Mutating a nanobody against a nucleotidyltransferase domain protein

The target was a polymerase beta nucleotidyltransferase domain-containing protein from Ignavibacteria.

Target sequence: MLSKELKSEIKKRLLAKFDLEKIILFGSQARGTANWKSDVDLLLIGDVKYDRFRMMTDALRSLGRMKYAFDVIILTSDEFEEDKYIPGTIARYAFKEGKVIYEK

Starting nanobody, numbered sequentially along the chain: QVQLQESGGGLVQAGGSLRLSCAASGRSISRYDVGWYRQAPGKERELVATITTGGSTNYADSVRGRFTIARDNAKNTVYLQMNSLNPEDTAVYYCNALNIRGEDGDWGNYWGQGTQVTVSS

Predicted starting complex, target first:
């Protein structure tokens, strides 16, 4: 389980760089099955104006020097809403099992 | 799950050329946007070049005009042609495959192991 302090630091760093609608924690951290080596899986929902690789890279850099390995995926709100009911998609997985740690 | 293996790195003199390969297995690379990254000792990993499933490309300013990313779906491989190399291009080069809209659990970022490029002066 991520602490309140860690969730707050994630939000602080990401919102300083990006205008996000939502941040969803998913994967083992959201299920409560994480161990000390588990990645922290984050779905960022917001505007993607240029390049998802650039945005992912910038997000990972903003989360640098924390004691966790992060994995970041970025969707627009439209992509999230279109996919969240489609089995097998990341949006459905995050919607079904994720924990919203920020919503605008 | 797609697996990625980079190859084509090595030692090259300044001004020279190398062609890196990112060979995919397990899944068709045609399903993925692909990015090449690099990381020099003591530096943060940086994005170098990207190519979408539709073939659109983008480059970091530091490599624009010298590097070319290309997709060959028939060979299940994405290439990075690196020309006019200089010592500042020395780094471990990684490929990343991204699928965010997959419907069969095949979504996420998938990284290769990396290939070393060393440019001597």
């Amino acid at each position: 389980m991520l602490s309140k302090e860690l969730k707050s630091e994630i939000k602080k760093r990401l919102l300083a760089k990006f205008d996000l609608e939502k941040i969803i924690l998913f994967g083992s951290q959201a299920r409560g099955t994480a161990n000390w080596k588990s990645d922290v899986d984050l779905l960022l929902i917001g505007d993607v104006k240029y390049d998802r690789f650039r945005m992912m890279t910038d997000a990972l850099r903003s989360l640098g020097r924390m004691k966790y390995a992060f994995d970041v995926i970025i969707l627009t709100s439209d992509e999230f809403e279109e996919d969240k009911y489609i089995p097998g998609t990341i949006a459905r997985y995050a919607f079904k099992e994720g924990k919203v740690i920020y919503e605008k | 799950q797609v697996q990625l293996q980079e190859s084509g790195g090595g030692l090259v003199q300044a001004g020279g050329s190398l062609r890196l390969s990112c060979a995919a297995s397990g899944r068709s690379i045609s399903r993925y946007d692909v990015g090449w990254y690099r990381q020099a000792p003591g530096k943060e990993r940086e994005l170098v070049a990207t190519i979408t499933t539709g073939g659109s490309t983008n480059y970091a300013d530091s490599v624009r005009g010298r590097f070319t990313i290309a997709r060959d779906n028939a060979k299940n491989t994405v290439y990075l042609q690196m020309n006019s190399l200089n010592p500042e291009d020395t780094a471990v080069y990684y490929c990343n495959a991204l699928n965010i809209r997959g419907e069969d659990g095949d979504w996420g970022n998938y990284w290769g192991q990396g290939t070393q490029v060393t440019v001597s002066s």

All structures and effects on binding described here were predicted by computation, and none was measured in a laboratory.

The first variant carried N58S, in CDR2, where Asn58 only grazed the target's Asp51. The predicted binding outlook was neutral, so the starting design remained the current lead. Serine made the same glancing contact, suggesting that neither side chain contributed much.

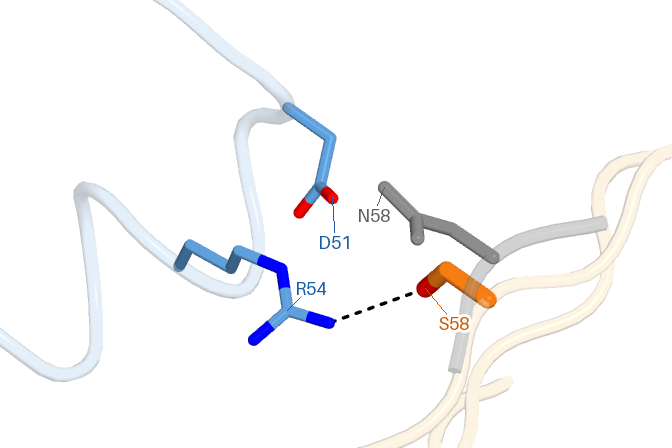
N58S beside target Asp51 and Arg54, with the old side chain gray, the new one orange and target residues blue. Dashes in these pictures mark polar contacts in a single prediction; some don't hold up in repeat predictions, and the text doesn't count them.

R101Y replaced a CDR3 arginine that lay against target Glu79 and Asp83 and formed salt bridges with Glu82 and Asp83. The variant was predicted to bind less strongly than the current lead. Tyrosine offered only a hydrogen bond to Glu79, and binder Glu103 lost contact with target Ile86. A neutral ring was probably a poor substitute for a positive charge beside this acidic helix.

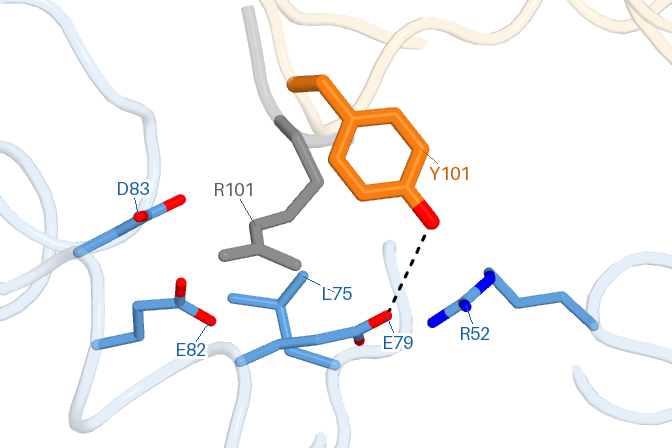
R101Y with target Arg52, Leu75, Glu79, Glu82 and Asp83.

The next variant combined D33I, L98Y and R101H. Asp33 in CDR1 touched target Phe53, Leu98 in CDR3 touched target Arg52 and Phe53, and Arg101 supplied the salt bridges. The expected effect on affinity was severely detrimental. The binder could not be placed reliably, so its new contacts were unknown. Crowding near Phe53 and loss of the positive charge were plausible causes, but could not be separated.

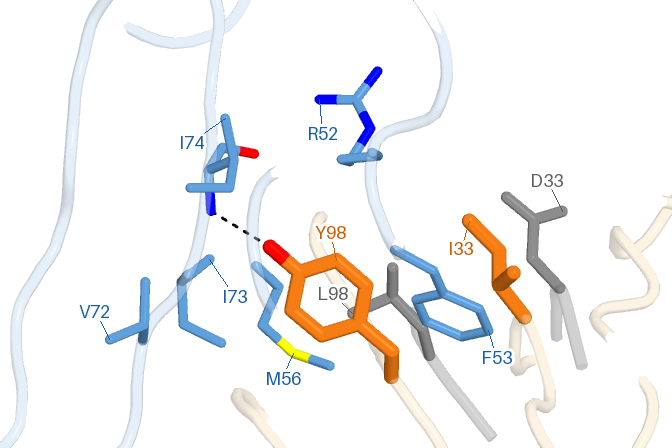
L98Y and D33I with target Arg52, Phe53, Met56 and Val72 to Ile74.

L98M changed only the leucine resting on target Arg52 and Phe53. Predicted binding improved, and the variant became the current lead. Methionine kept both contacts and reached target Met56, while binder Trp107 gained contact with target Ile73. The longer, unbranched side chain may have followed this largely hydrophobic surface more closely.

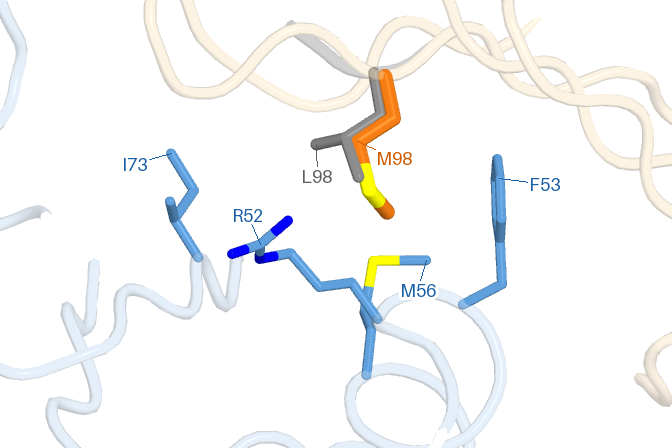
L98M with target Arg52, Phe53, Met56 and Ile73.

D33R was then tried with the CDR3 mutations N96T and G108L. Asp33 and Asn96 both lay against target Phe53, and Gly108 brushed target Ile73. With these mutations included, the binder was expected to fall far short of the current lead. No dependable model of the complex emerged, leaving no contacts to explain the decline.

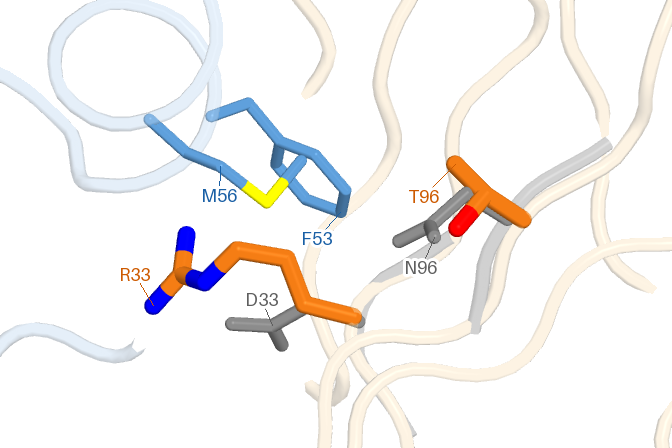
D33R and N96T, laid onto the earlier design's pose, with target Phe53 and Met56.

V34T altered a CDR1 valine at the fringe of target Phe53. The computed binding outlook was negative. Threonine was just as marginal a contact, but binder Asn96, Met98 and Trp107 lost their packing against target Phe53, Met56 and Ile73, respectively, although binder Asn109 gained a hydrogen bond to target Asp71. The polar hydroxyl may have disturbed the nanobody's internal support for CDR3.

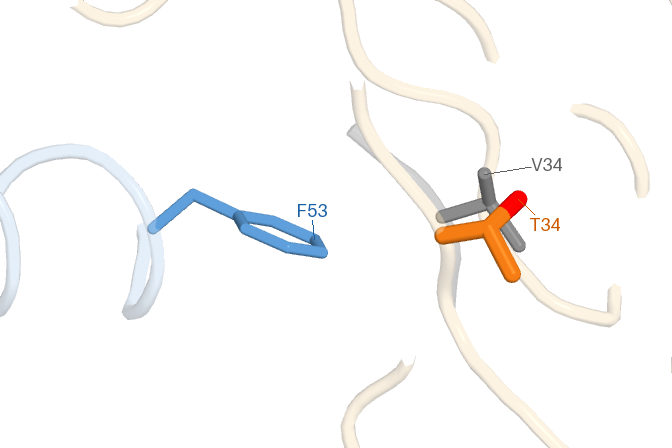
V34T with target Phe53.

I100V, E103P and G105W came together in CDR3. Ile100 touched target Arg52, Ile73 and Leu75, Glu103 touched target Ile86 and Thr89, and Gly105 shared a backbone hydrogen bond with target Gly88. The variant was predicted to bind more strongly than the current lead and replaced it. Val100 retained the contacts of isoleucine, whereas Pro103 merely skimmed the target loop. Trp105 kept the backbone bond and settled against target Gly88 and Tyr93, and binder Asn109 gained a hydrogen bond to target Asp71. The added aromatic surface offered a reasonable explanation, though no mutation was tested alone.

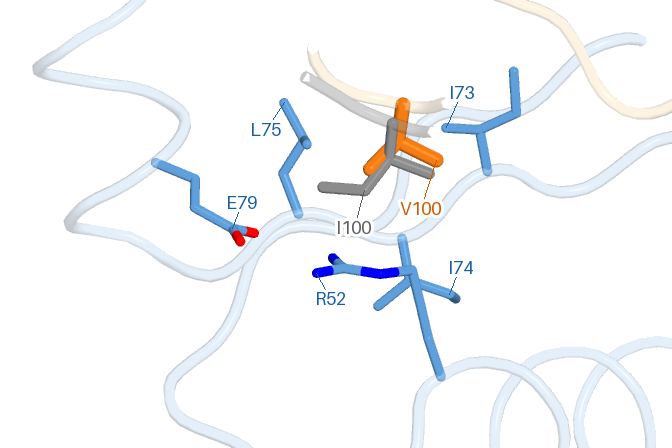
I100V with target Arg52, Ile73, Ile74, Leu75 and Glu79.

V100Y put an aromatic ring where valine met target Arg52, Ile73 and Leu75. The modelled effect on affinity was detrimental. Tyrosine kept Arg52 and Leu75 but lost Ile73, as did binder Trp107, and binder Met98 parted from target Met56. Since both isoleucine and valine had fitted, the ring was probably too bulky for this site.

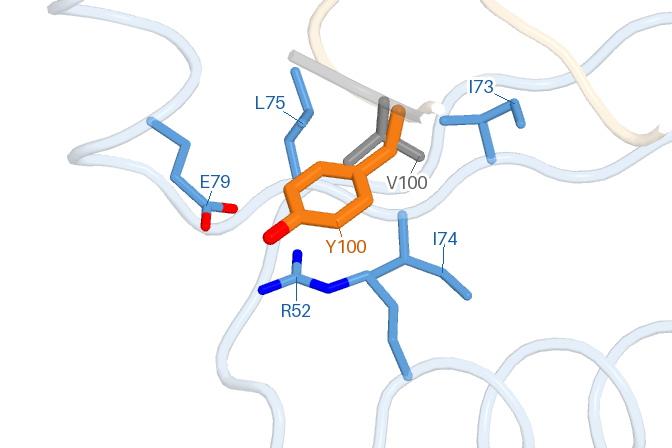
V100Y with target Arg52, Ile73, Ile74, Leu75 and Glu79.

Another CDR3 variant carried D104T, D106S and Y110R. Asp104 made a backbone hydrogen bond with target Pro87, Asp106 lightly touched target Gly88, and Tyr110 rested on target Gly32. Predicted binding deteriorated sharply. Thr104 bonded to the Gly88 backbone instead and lay against Gly88 and Thr89, while binder Trp105 lost its hold on Gly88. Ser106 and Arg110 made no lasting contact, and the backbone bond from binder Arg45 to target Arg61 disappeared. CDR3 seemed to have slipped along the target, although the responsible mutation was unclear.

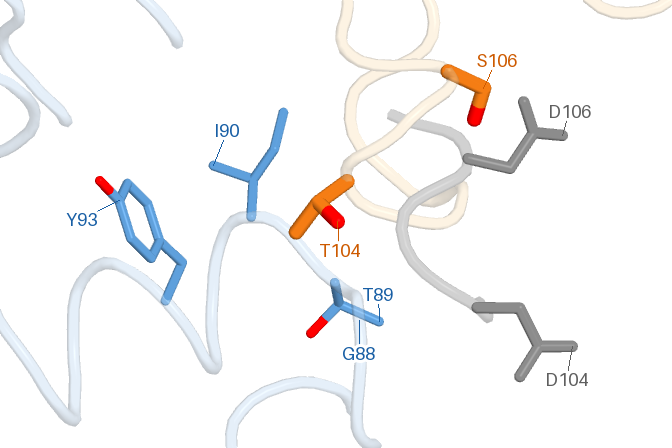
D104T and D106S, with the old binder laid onto the new pose, beside target Gly88, Thr89, Ile90 and Tyr93.

R101W replaced the arginine that, in the current lead, formed salt bridges with target Glu79, Glu82 and Asp83. With this mutation, the binder was predicted to underperform the current lead by a wide margin. Tryptophan touched only Glu79 and could form no salt bridge. As with tyrosine, aromatic surface apparently failed to compensate for the missing charge.

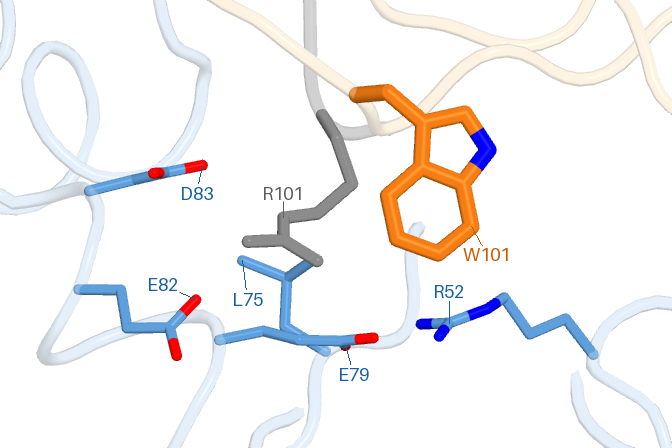
R101W with target Arg52, Leu75, Glu79, Glu82 and Asp83.

N99R changed a CDR3 asparagine that had no persistent contact with the target. The predicted binding outlook was positive, and this variant became the current lead. Arg99 found no stable partner either. Binder Arg101 lost its packing against target Asp83 while keeping the salt bridge, and binder Asn109 lost a hydrogen bond to the backbone of target Val72. The contacts did not explain the gain.

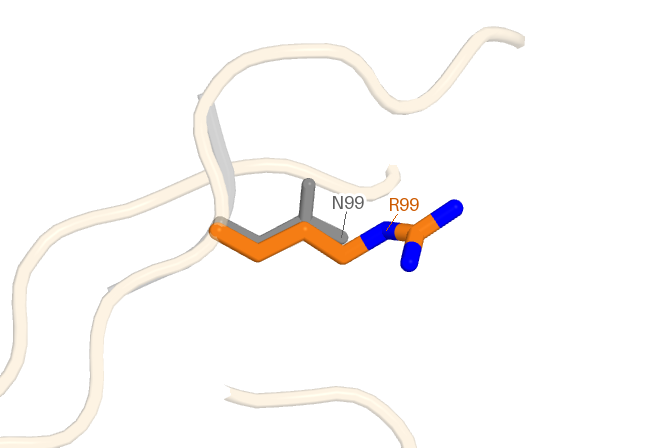
N99R, with no target residue close enough to be drawn.

M98T shortened the side chain that now touched target Arg52 and Phe53. The variant was predicted to bind far less strongly than the current lead. Threonine reached only Phe53. Leucine and methionine had both spanned the two residues, so this position appeared to need a longer, nonpolar side chain.

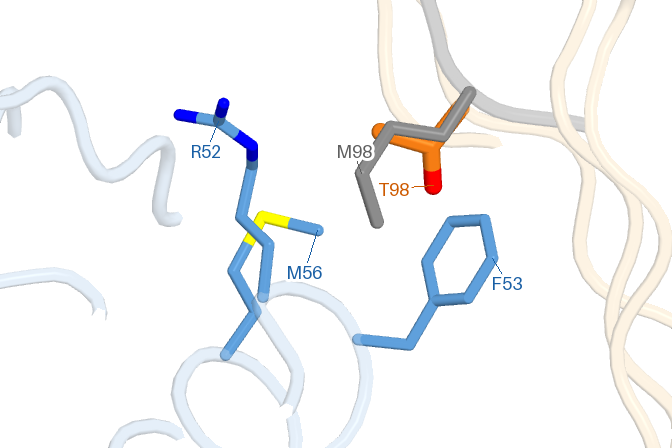
M98T with target Arg52, Phe53 and Met56.

N96F, V100F and D104Y introduced aromatic rings along CDR3. Asn96 had only grazed target Phe53 and Met56, Val100 met target Arg52, Ile73 and Leu75, and Asp104 bonded to the backbone of target Pro87. The computed effect on affinity was strongly detrimental. Phe96 packed against Phe53 and Met56, and binder Asn58 and Trp107 gained contacts with target Asp51 and Asp41, respectively. However, Phe100 retained only Arg52, which binder Met98 lost, and Tyr104 took over the target Gly88 bond and Tyr93 contact from binder Trp105. The new contacts probably came at the expense of better ones.

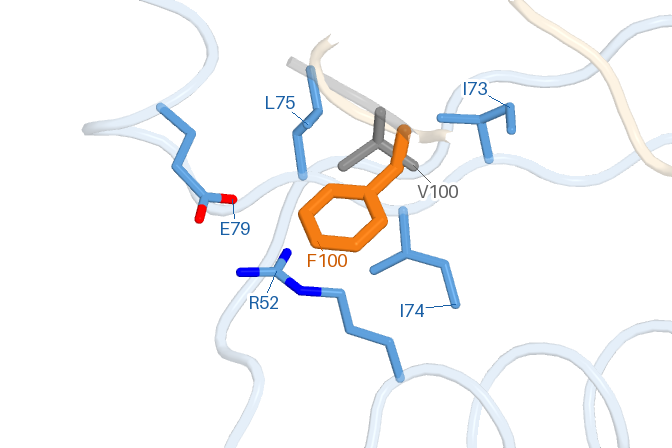
V100F with target Arg52, Ile73, Ile74, Leu75 and Glu79.

D33L, D104S and N109Q were tried together. Asp33 touched target Phe53, Asp104 held the backbone of target Pro87, and Asn109 in CDR3 hydrogen-bonded to target Asp71. Modelled binding deteriorated greatly. The binder's position was too uncertain to reveal why. Every variant that replaced Asp33 behaved this way, but each also carried other mutations.

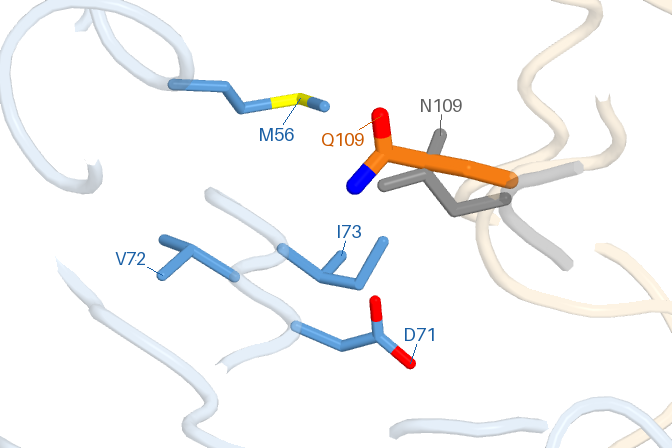
N109Q with target Met56, Asp71, Val72 and Ile73.

M98L, W105Y and W107Y restored the original leucine and made two CDR3 rings smaller. Met98 touched target Arg52 and Phe53, Trp105 covered target Gly88 and Tyr93, and Trp107 lay against target Ile73, Thr89, Ile90 and Tyr93. Both tryptophan residues also hydrogen-bonded to the Gly88 backbone. With these mutations included, the binder was expected to trail far behind the current lead. Leu98 touched only Phe53, Tyr105 only Gly88, and Tyr107 the stretch from Gly88 to Ile90. Both bonds to Gly88 vanished, and binder Asp104 and Trp111 lost target Pro87 and Met56, respectively. The tyrosines probably fitted the loop less well, although undoing L98M may also have contributed.

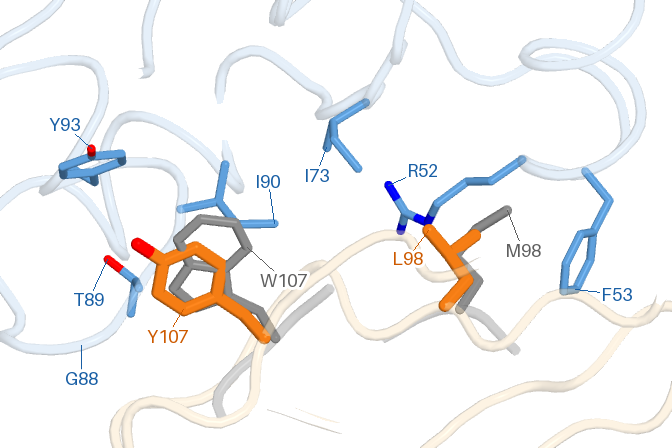
W107Y and M98L with target Arg52, Phe53, Ile73, Gly88 to Ile90 and Tyr93.

R101K exchanged one positive side chain for another, where arginine touched target Glu79 and paired with Glu82 and Asp83. The predicted binding outlook was neutral, and the current lead was retained. Lysine preserved those interactions and added packing against Asp83. Binder Asn109 gained contacts with target Met56 and Val72, while binder Asp104 lost its bond to target Pro87. Set beside the aromatic replacements, this suggested that charge mattered more than the shape of arginine.

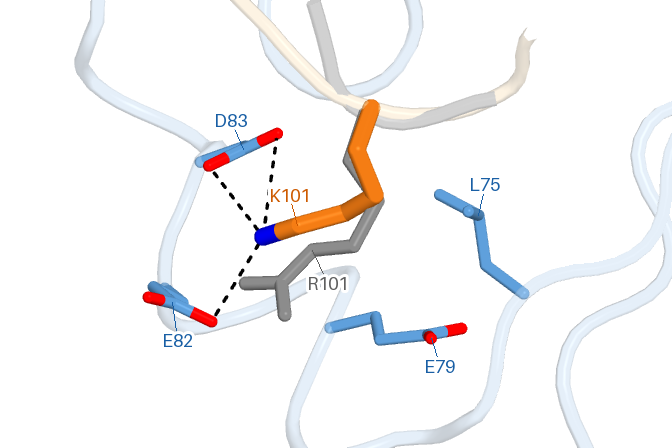
R101K with target Leu75, Glu79, Glu82 and Asp83.

The best design overall carried L98M, N99R, I100V, E103P and G105W. It was predicted to bind far better than the starting nanobody, and its interface was modelled with confidence.

Final sequence: QVQLQESGGGLVQAGGSLRLSCAASGRSISRYDVGWYRQAPGKERELVATITTGGSTNYADSVRGRFTIARDNAKNTVYLQMNSLNPEDTAVYYCNAMRVRGPDWDWGNYWGQGTQVTVSS

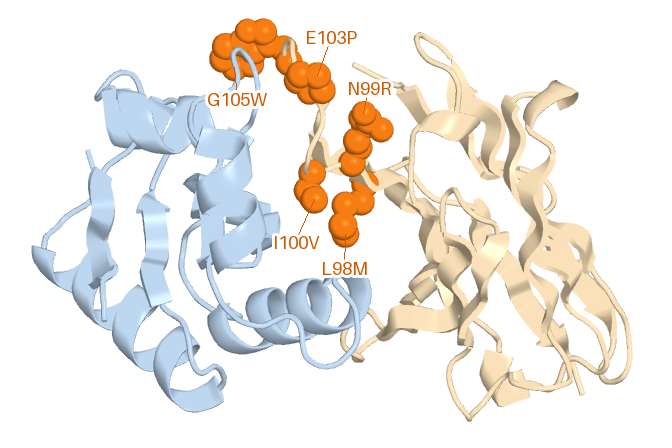
The final complex, with the target pale blue, the binder pale orange and the side chains that differ from the start as orange spheres.

The predictions favored a binder whose CDR3 matched both the acidic and the hydrophobic parts of this target. Binder position 101 called for arginine or lysine opposite target Glu79, Glu82 and Asp83. Position 98 did best with flexible, nonpolar methionine against target Arg52 and Phe53, and position 100 with a compact aliphatic residue against target Ile73 and Leu75. Tryptophans at 105 and 107 suited the target surface from Gly88 to Tyr93, on the evidence of combined mutations, and arginine at 99 helped for no evident reason. Outside CDR3, the best design kept Asp33, Tyr37, Leu47 and Thr50 around target Phe53, and Glu44 and Arg45 on target Arg61.

The predictions disfavored aromatic rings at binder positions 100 and 101, and threonine at 34 or 98. Less certainly, because the mutations came in groups, they argued against replacing binder Asp33 or disturbing the backbone bonds from binder positions 104 and 105 to target Pro87 and Gly88.